Side-chain changes in a nanobody against a Palleronia Hpt domain-containing protein

The target is an Hpt domain-containing protein from Palleronia, possibly just one domain of it: MTGESDLLNLETVALLQREFAPAVLAELVDLFAVEAAPILAQIDSGHDPSAADFHSLRGAALALGLTGVAAAAQSCEERIAAGRPAQMGRLRGLIDRSVAALCDRIGADQTRKSASVSSSVMSR

The starting binder is a nanobody (VHH): QVQLQESGGGLVQPGGSLRLSCAASGDIFDINRVGWYRQAPGHQRELVAVKSDGDRTIYTESVKGRFTISRDNARKMVYLQMNSLKPEDTAVYYCNAVILYEEGGVLRSSVYWGQGTQVTVSS

Backbone model:
Amino acid sequence: MTGESDLLNLETVALLQREFAPAVLAELVDLFAVEAAPILAQIDSGHDPSAADFHSLRGAALALGLTGVAAAAQSCEERIAAGRPAQMGRLRGLIDRSVAALCDRIGADQTRKSASVSSSVMSR
Amino acid sequence: QVQLQESGGGLVQPGGSLRLSCAASGDIFDINRVGWYRQAPGHQRELVAVKSDGDRTIYTESVKGRFTISRDNARKMVYLQMNSLKPEDTAVYYCNAVILYEEGGVLRSSVYWGQGTQVTVSS
């Protein structure tokens, strides 16, 4: 329940590692973080994200094998659709832990600032 | 089963334009994100552009301002408009998608590639 398999679909992560070079995969993880940021900002400011926002978060999470985030986003989406408050209290922590777990799996410390380093190296 | 099919490649002079298309077919619930990648002989396949289900896009630096990725979800189409083409843009261009599909009532995702379309920019 609290293990890596609760956060990540390892079959999907392995597929991504096979299909994408490490630098590209790091950029795709960064894209997810950018996609999640507005939703987290709404939550932090006391606004409720829309069902469409949670739908997009779910899809982005599934694309990267972030199975825990996808399940939480689905629950939030379904509650809003049923006229109930989304239960978002643990979503930030779950996203942070899930991204960290993914970064650990794909070479976490190398995902920081890879794009800027790649640009410098490419210009040589 | 999901299939991606590129079209629109060809020979073009420097400064010219091409529009690549990618048609997705098969058991598709939703196309979550789409991308164009390219590979020149002797090089690794590199990212050109990726568009998420939201409004987010990323482009590799060398194509910013010249290339535009877009999608038509209703038709399951992805496009790459390439303007101001340069010889260094010569490569095989691949469409890539992360596609959601249902399997036994469970929503899953997978990564798919097209077979590629050649773009050649030369005088």
């Amino acid at each position: 329940m609290t293990g890596e398999s609760d956060l990540l679909n390892l079959e999907t992560v392995a597929l991504l590692q096979r299909e994408f070079a490490p630098a590209v995969l790091a950029e795709l993880v960064d894209l997810f973080a950018v996609e999640a940021a507005p939703i987290l900002a709404q939550i932090d400011s006391g606004h409720d994200p829309s069902a469409a926002d949670f739908h997009s978060l779910r899809g982005a999470a599934l694309a990267l094998g972030l199975t825990g985030v996808a399940a939480a986003a689905q629950s939030c989406e379904e509650r809003i659709a049923a006229g109930r408050p989304a239960q978002m209290g643990r979503l930030r922590g779950l996203i942070d832990r899930s991204v960290a777990a993914l970064c650990d799996r794909i070479g976490a410390d190398q995902t920081r600032k890879s794009a800027s380093v790649s640009s410098s190296v490419m210009s040589r | 089963q999901v299939q991606l099919q590129e079209s629109g490649g060809g020979l073009v002079q420097p400064g010219g334009s091409l529009r690549l298309s990618c048609a997705a077919s098969g058991d598709i619930f939703d196309i979550n994100r789409v991308g164009w990648y390219r590979q020149a002989p002797g090089h690794q396949r590199e990212l050109v552009a990726v568009k998420s289900d939201g409004d987010r896009t990323i482009y590799t630096e060398s194509v910013k301002g010249r290339f535009t990725i877009s999608r038509d979800n209703a038709r399951k189409m992805v496009y790459l408009q390439m303007n101001s083409l340069k010889p260094e843009d010569t490569a095989v261009y691949y469409c890539n998608a992360v596609i959601l599909y249902e399997e036994g009532g469970v929503l899953r995702s997978s990564v798919y590639w097209g077979q590629g379309t050649q773009v050649t920019v030369s005088s």

The site is mostly helical. The target offers nonpolar surface at Leu15, Phe20, Val24, Leu31, Val34, Gly59, Leu62 and Ala63, along with the acidic Glu19 and Glu35. The nanobody meets it with all three CDR loops and some framework. Numbering is sequential along each chain and follows no antibody scheme. All structures and outcomes here are computed, and none is measured.

The first candidate makes S52R and R56Y in CDR2. Ser52 hydrogen-bonds to target Glu35, and Arg56 lies against target Val34 and Glu35. For this binder, predicted association is strongly disfavored relative to the start. No reliable pose emerges, so contacts cannot explain the result. Arginine may be too bulky for the serine's place, but neither change is tested alone, and both are dropped.

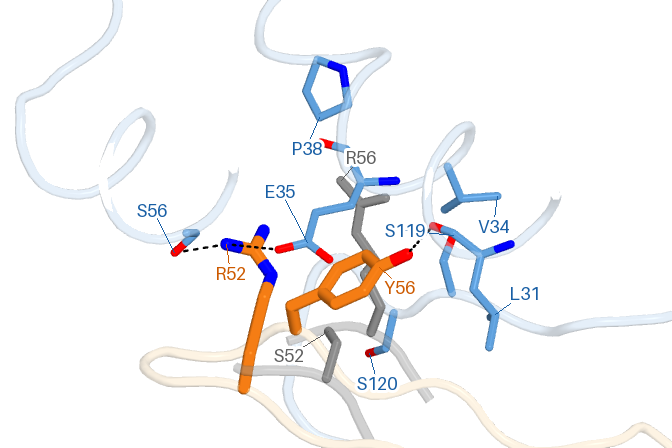
S52R and R56Y near target Leu31, Val34 and Glu35, with old side chains gray, new ones orange and target residues blue. Only one of the repeated predictions is pictured each time, with dashes for its possible hydrogen bonds; some don't hold up in repeat predictions, and the text doesn't count them.

Next come V50M in CDR2 and V111L in CDR3. Val50 grazes target Leu28 and Leu31, while Val111 nestles against target Leu15, Glu19 and Phe20. With this pair, the modelled hold on the target loosens sharply, and the start stays best. The binder cannot be placed with confidence. Both side chains grow, so my guess is crowding at one or both sites.

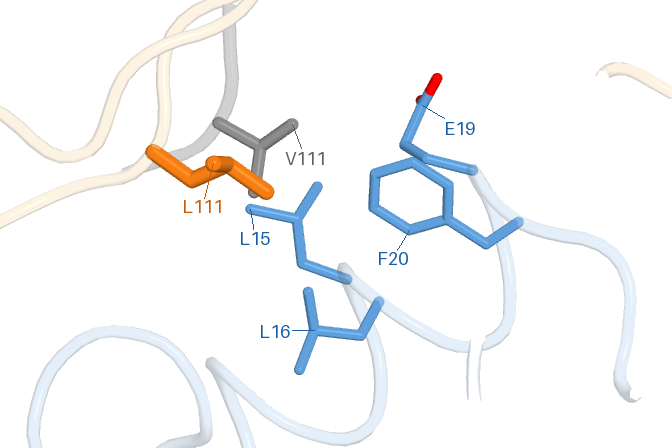
V111L beside target Leu15, Leu16, Glu19 and Phe20.

In CDR1, N32I and R33I replace two polar residues. Asn32 rests on target Gly59 and hydrogen-bonds to its backbone, while Arg33 forms a salt bridge with target Glu35 and touches Ala63. This variant is predicted to bind better and becomes the best design so far. Ile32 covers target Gly59 and Ala63, Ile33 reaches target Leu28, and binder Val98 picks up target Phe20. Burying this greasy patch is apparently worth more than the polar bonds given up, which have to compete with water anyway.

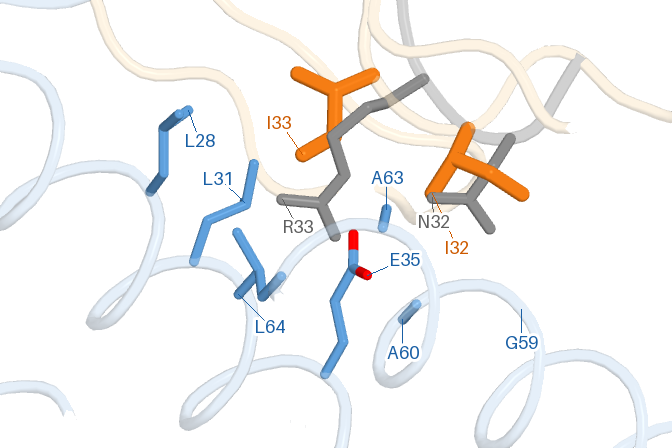
N32I and R33I among target Leu28, Glu35, Gly59 and Ala63.

On that background, S109A and S110A remove two hydroxyls from CDR3. Ser109 hydrogen-bonds to the backbone of target Leu62, and Ser110 brushes target Leu15. Honestly, the mutant looks like an improvement in the prediction, and both changes are kept. Ala109 sits lightly against target Thr12, Leu15, Leu62 and Ala63, and Ala110 still skims Leu15. Such faint contacts explain little, though alanine may be cheaper than serine to tuck against nonpolar surface.

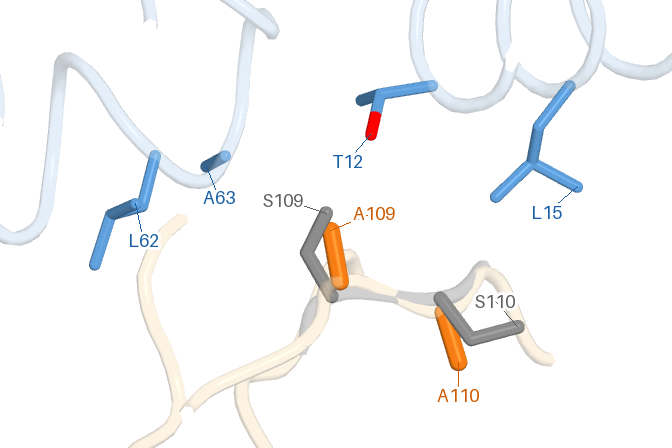
S109A and S110A with target Thr12, Leu15, Leu62 and Ala63.

The next candidate combines F29Y and I33F in CDR1 with R56Y in CDR2. Phe29 has no lasting target contact, Ile33 touches target Leu28, and Arg56 by now leans on target Leu31 and Val34. Computed association is favored over the best design so far, so all three carry forward. Phe33 spans target Leu28, Leu31, Ala63 and Leu64, Tyr56 keeps Val34, and Tyr29 just reaches His55. Target Leu31 also trades binder Ser52 for Val50. A phenyl ring filling a leucine-lined hollow is the most tempting explanation, but the tyrosines may contribute too.

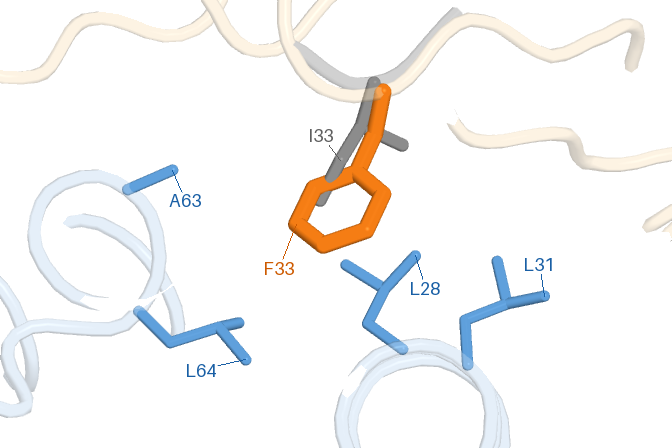
I33F with target Leu28, Leu31, Ala63 and Leu64.

G54R in CDR2 and R108L in CDR3 alter the rim, where Gly54 and Arg108 only graze target Glu35 and Glu11, respectively. With these changes, the predicted hold is essentially unchanged, and neither is kept. Arg54 lies against target Glu35 and Ser56 and forms a salt bridge with Asp53, while Leu108 finds no steady partner. Binder Leu47 gains target Val24 as binder Val50 loses target Leu31. A bridge at the edge may only just repay the cost of pinning down a flexible, hydrated arginine.

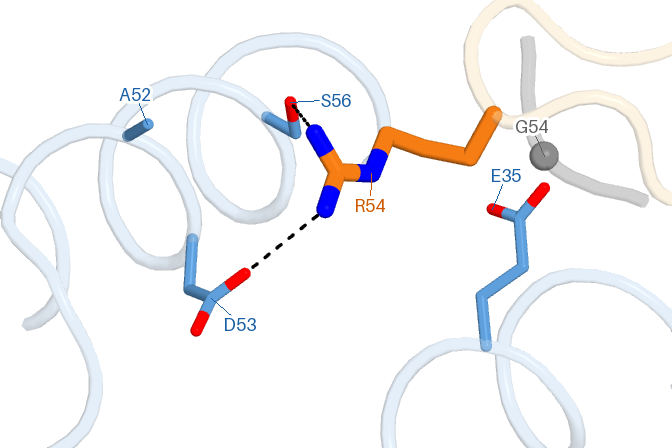
G54R near target Glu35, Asp53 and Ser56.

S52G in CDR2 then comes with V98H and A110I in CDR3. Ser52 bonds to target Glu35, Val98 contacts target Phe20 and Ala63, and Ala110 skims target Leu15. The variant is expected to bind about equally and is set aside. Gly52 loses the hydrogen bond, His98 keeps only target Phe20, and Ile110 adds no real contact. Binder Phe33 swaps target Leu28 for Ala60, and binder Leu100 leaves target Gly59. The serine's bond seems dispensable, unless the other changes compensate.

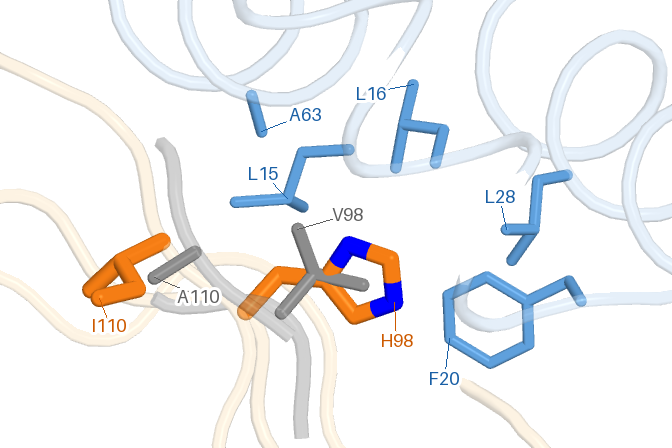
V98H and A110I with target Leu15, Phe20 and Ala63.

Another candidate carries D30E in CDR1 plus E103R and A110G in CDR3. Neither Asp30 nor Glu103 consistently meets the target, and Ala110 has only its light touch on target Leu15. In the model this looks like a wash, so nothing is adopted. Glu30 gains a hydrogen bond to target His55, Arg103 stays unengaged, and Gly110 still brushes target Leu15. These positions are probably too peripheral to matter much.

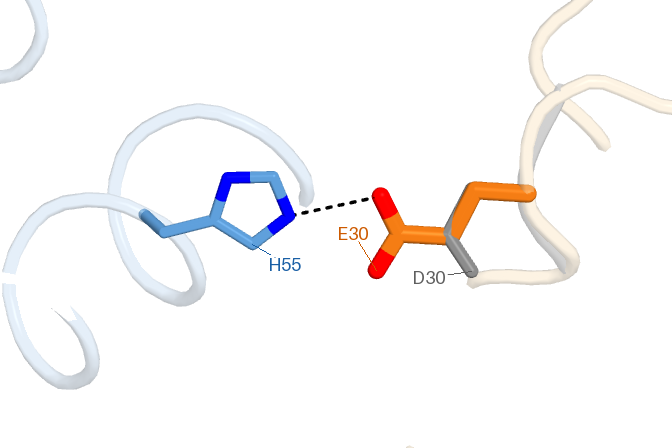
D30E next to target His55.

D55H and L100M follow. In CDR2, Asp55 hardly reaches target Glu35, while in CDR3, Leu100 sits on target Gly59 and Leu62. Predicted association is disfavored relative to the best design so far, which stands. His55 remains marginal, Met100 contacts target Leu62 and Ala63 but leaves Gly59, and binder Ser52 gains target Leu31. Branched leucine may cover the flat spot at the glycine better than flexible methionine, although the histidine could share the blame.

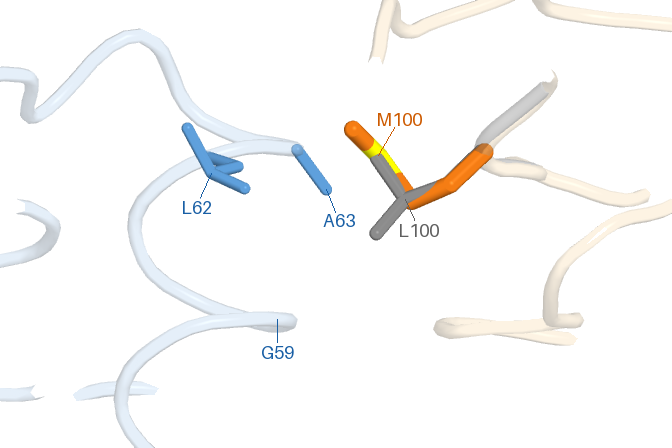
L100M with target Gly59, Leu62 and Ala63.

Now take Y56R in CDR2 with L100E and L107V in CDR3. Tyr56 rests on target Val34, both leucines touch target Leu62, and Leu100 also covers target Gly59. The computed hold loosens greatly, and the set is discarded. Arg56 keeps target Val34, but Glu100 turns to a salt bridge with target Arg58, which Val107 merely grazes. Binder Phe33 loses target Leu28 and Leu64, and binder Val98 loses target Phe20. One charge pair seems a poor trade for so much nonpolar packing.

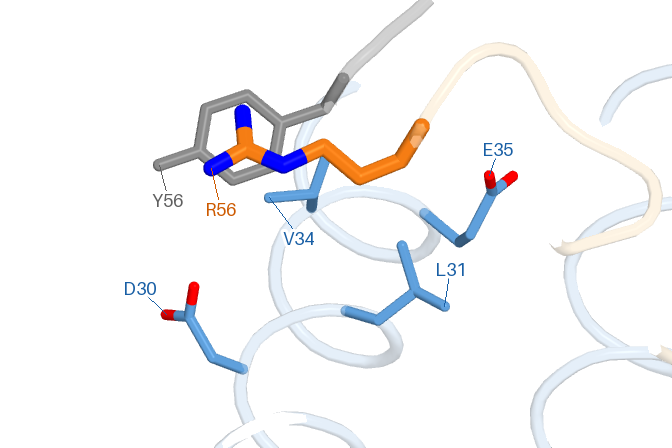
Y56R near target Asp30, Leu31, Val34 and Glu35.

I32V in CDR1 is then paired with V50Y in CDR2. Ile32 covers target Gly59, Ala60 and Ala63, and Val50 meets target Leu28 and Leu31. This variant is predicted to bind far worse and is not kept. Both new residues retain their partners, and binder Phe33 adds target Ala60, but the binder shifts its pose. I suspect the tyrosine needs more room than the target's leucines allow, which would also fit the earlier V50M candidate.

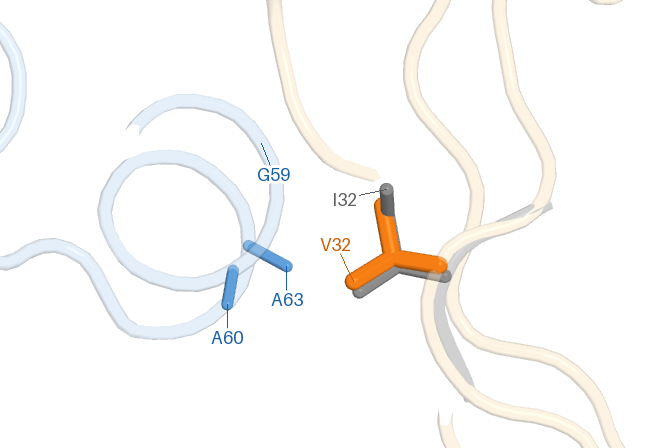
I32V with target Gly59, Ala60 and Ala63.

I58H in CDR2 and L107Q in CDR3 introduce polar groups where Ile58 contacts target Glu27 and Leu31 and Leu107 contacts target Leu62. Honestly, the prediction looks like a draw, and the best design so far stays. His58 touches and hydrogen-bonds to target Glu27, while Gln107 bonds to target Arg58. Both positions have charged neighbors within reach, so the new bonds plausibly offset the lost packing.

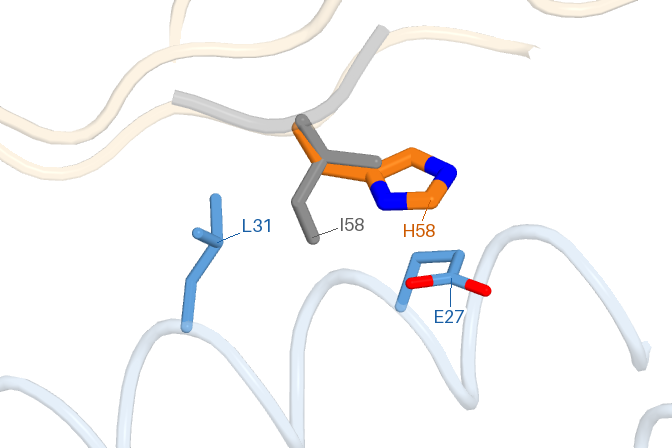
I58H beside target Glu27 and Leu31.

F33L and L100V shrink residues in CDR1 and CDR3. Phe33 lies among target Leu28, Leu31, Ala63 and Leu64, and Leu100 lies over target Gly59 and Leu62. For the binder carrying both, modelled association is heavily disfavored, and they are dropped. There is no trustworthy pose to inspect. Both replacements are still hydrophobic, which suggests that size or shape matters at one site at least.

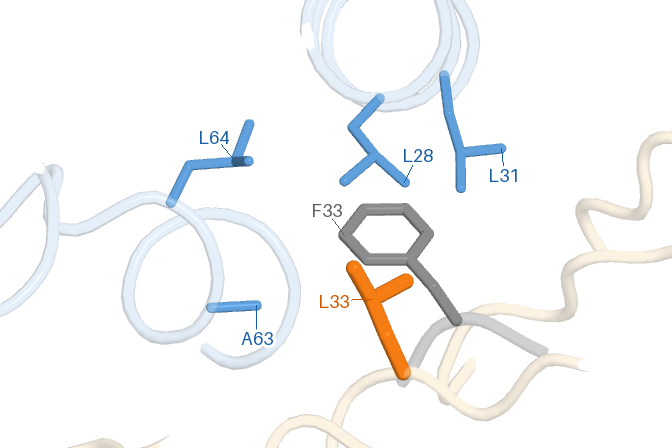
F33L with target Leu28, Leu31, Ala63 and Leu64.

F33M and Y56R remove the same CDR1 ring from its hollow, along with the CDR2 ring on target Val34. The predicted hold becomes much looser, so neither carries forward. Met33 retains only target Ala63, while Arg56 touches target Val34 and Glu35. Binder Ile32, Val98 and Leu100 lose target Ala60, Phe20 and Gly59, respectively, though binder Leu47 and Ile58 gain target Val24 and Asp30. Phe33 may help seat its neighbors, but Y56R could also be responsible.

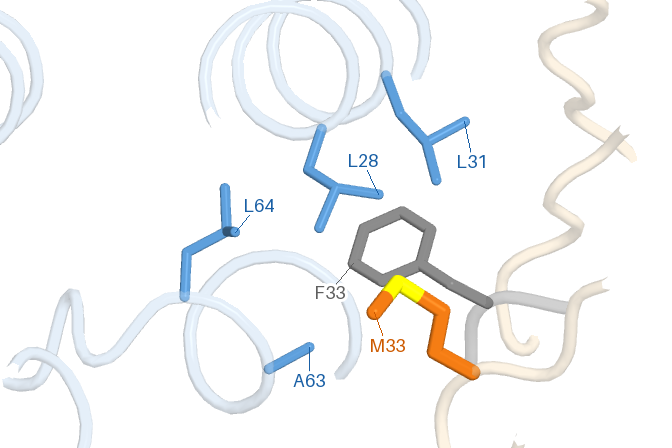
F33M with target Leu28, Leu31, Ala63 and Leu64.

I32V, Y56L and V98S put one change in each CDR. Ile32 covers target Gly59, Ala60 and Ala63, Tyr56 meets target Val34, and Val98 touches target Phe20 and Ala63. The variant is expected to bind worse and is set aside. Val32 keeps its partners and Leu56 spreads over target Leu31, Val34 and Glu35, but Ser98 scarcely reaches either of the valine's contacts. Lost packing there is a likely cost, though it is not isolated.

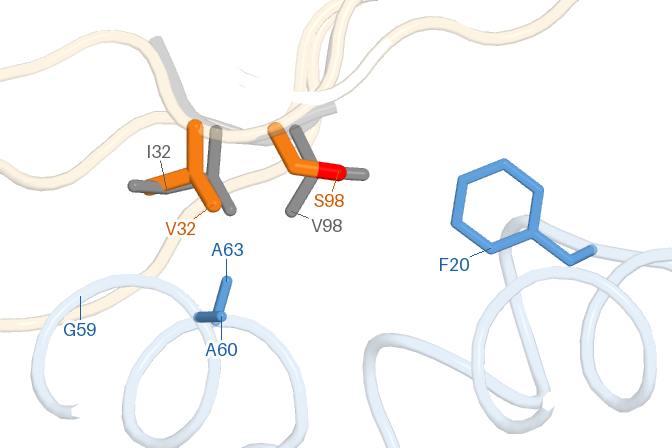
I32V and V98S with target Phe20, Gly59, Ala60 and Ala63.

The best design overall is the fifth candidate, which differs from the start by F29Y, N32I, R33F, R56Y, S109A and S110A. It is predicted to bind far better than the start, with a confidently modelled interface.

Its sequence is: QVQLQESGGGLVQPGGSLRLSCAASGDIYDIIFVGWYRQAPGHQRELVAVKSDGDYTIYTESVKGRFTISRDNARKMVYLQMNSLKPEDTAVYYCNAVILYEEGGVLRAAVYWGQGTQVTVSS

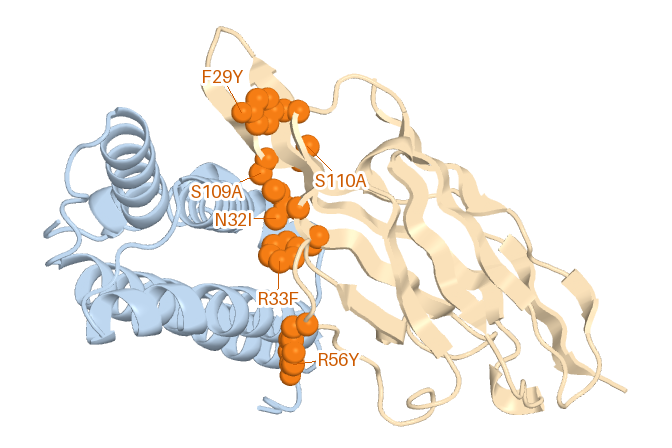
The whole final complex, with the target pale blue, the binder pale orange and side chains that differ from the start as orange spheres.

What the predictions favor against this target is closely fitted nonpolar coverage. That means binder Phe33 among target Leu28, Leu31, Ala63 and Leu64, binder Ile32 over target Gly59, Ala60 and Ala63, and binder Leu100 on target Gly59 and Leu62. Compact valines suit binder positions 50 and 111, and alanines suit 109 and 110. Tyr56 belongs to the favored combination, although its own contribution is unclear. Binder Tyr37, Asn96, Val98, Val111 and Trp113 surround target Phe20, but only the valines among them are varied here.

Polar side chains appear tolerated at binder positions 30, 54, 58 and 107, yet their new hydrogen bonds and salt bridge bring no net predicted gain. The predictions argue against extra bulk at 50, 52 or 111, smaller side chains at 32, 33 or 98, a return to arginine at 56, and methionine, glutamate or valine at 100. Every candidate combines changes, so each of these single-position preferences remains an inference.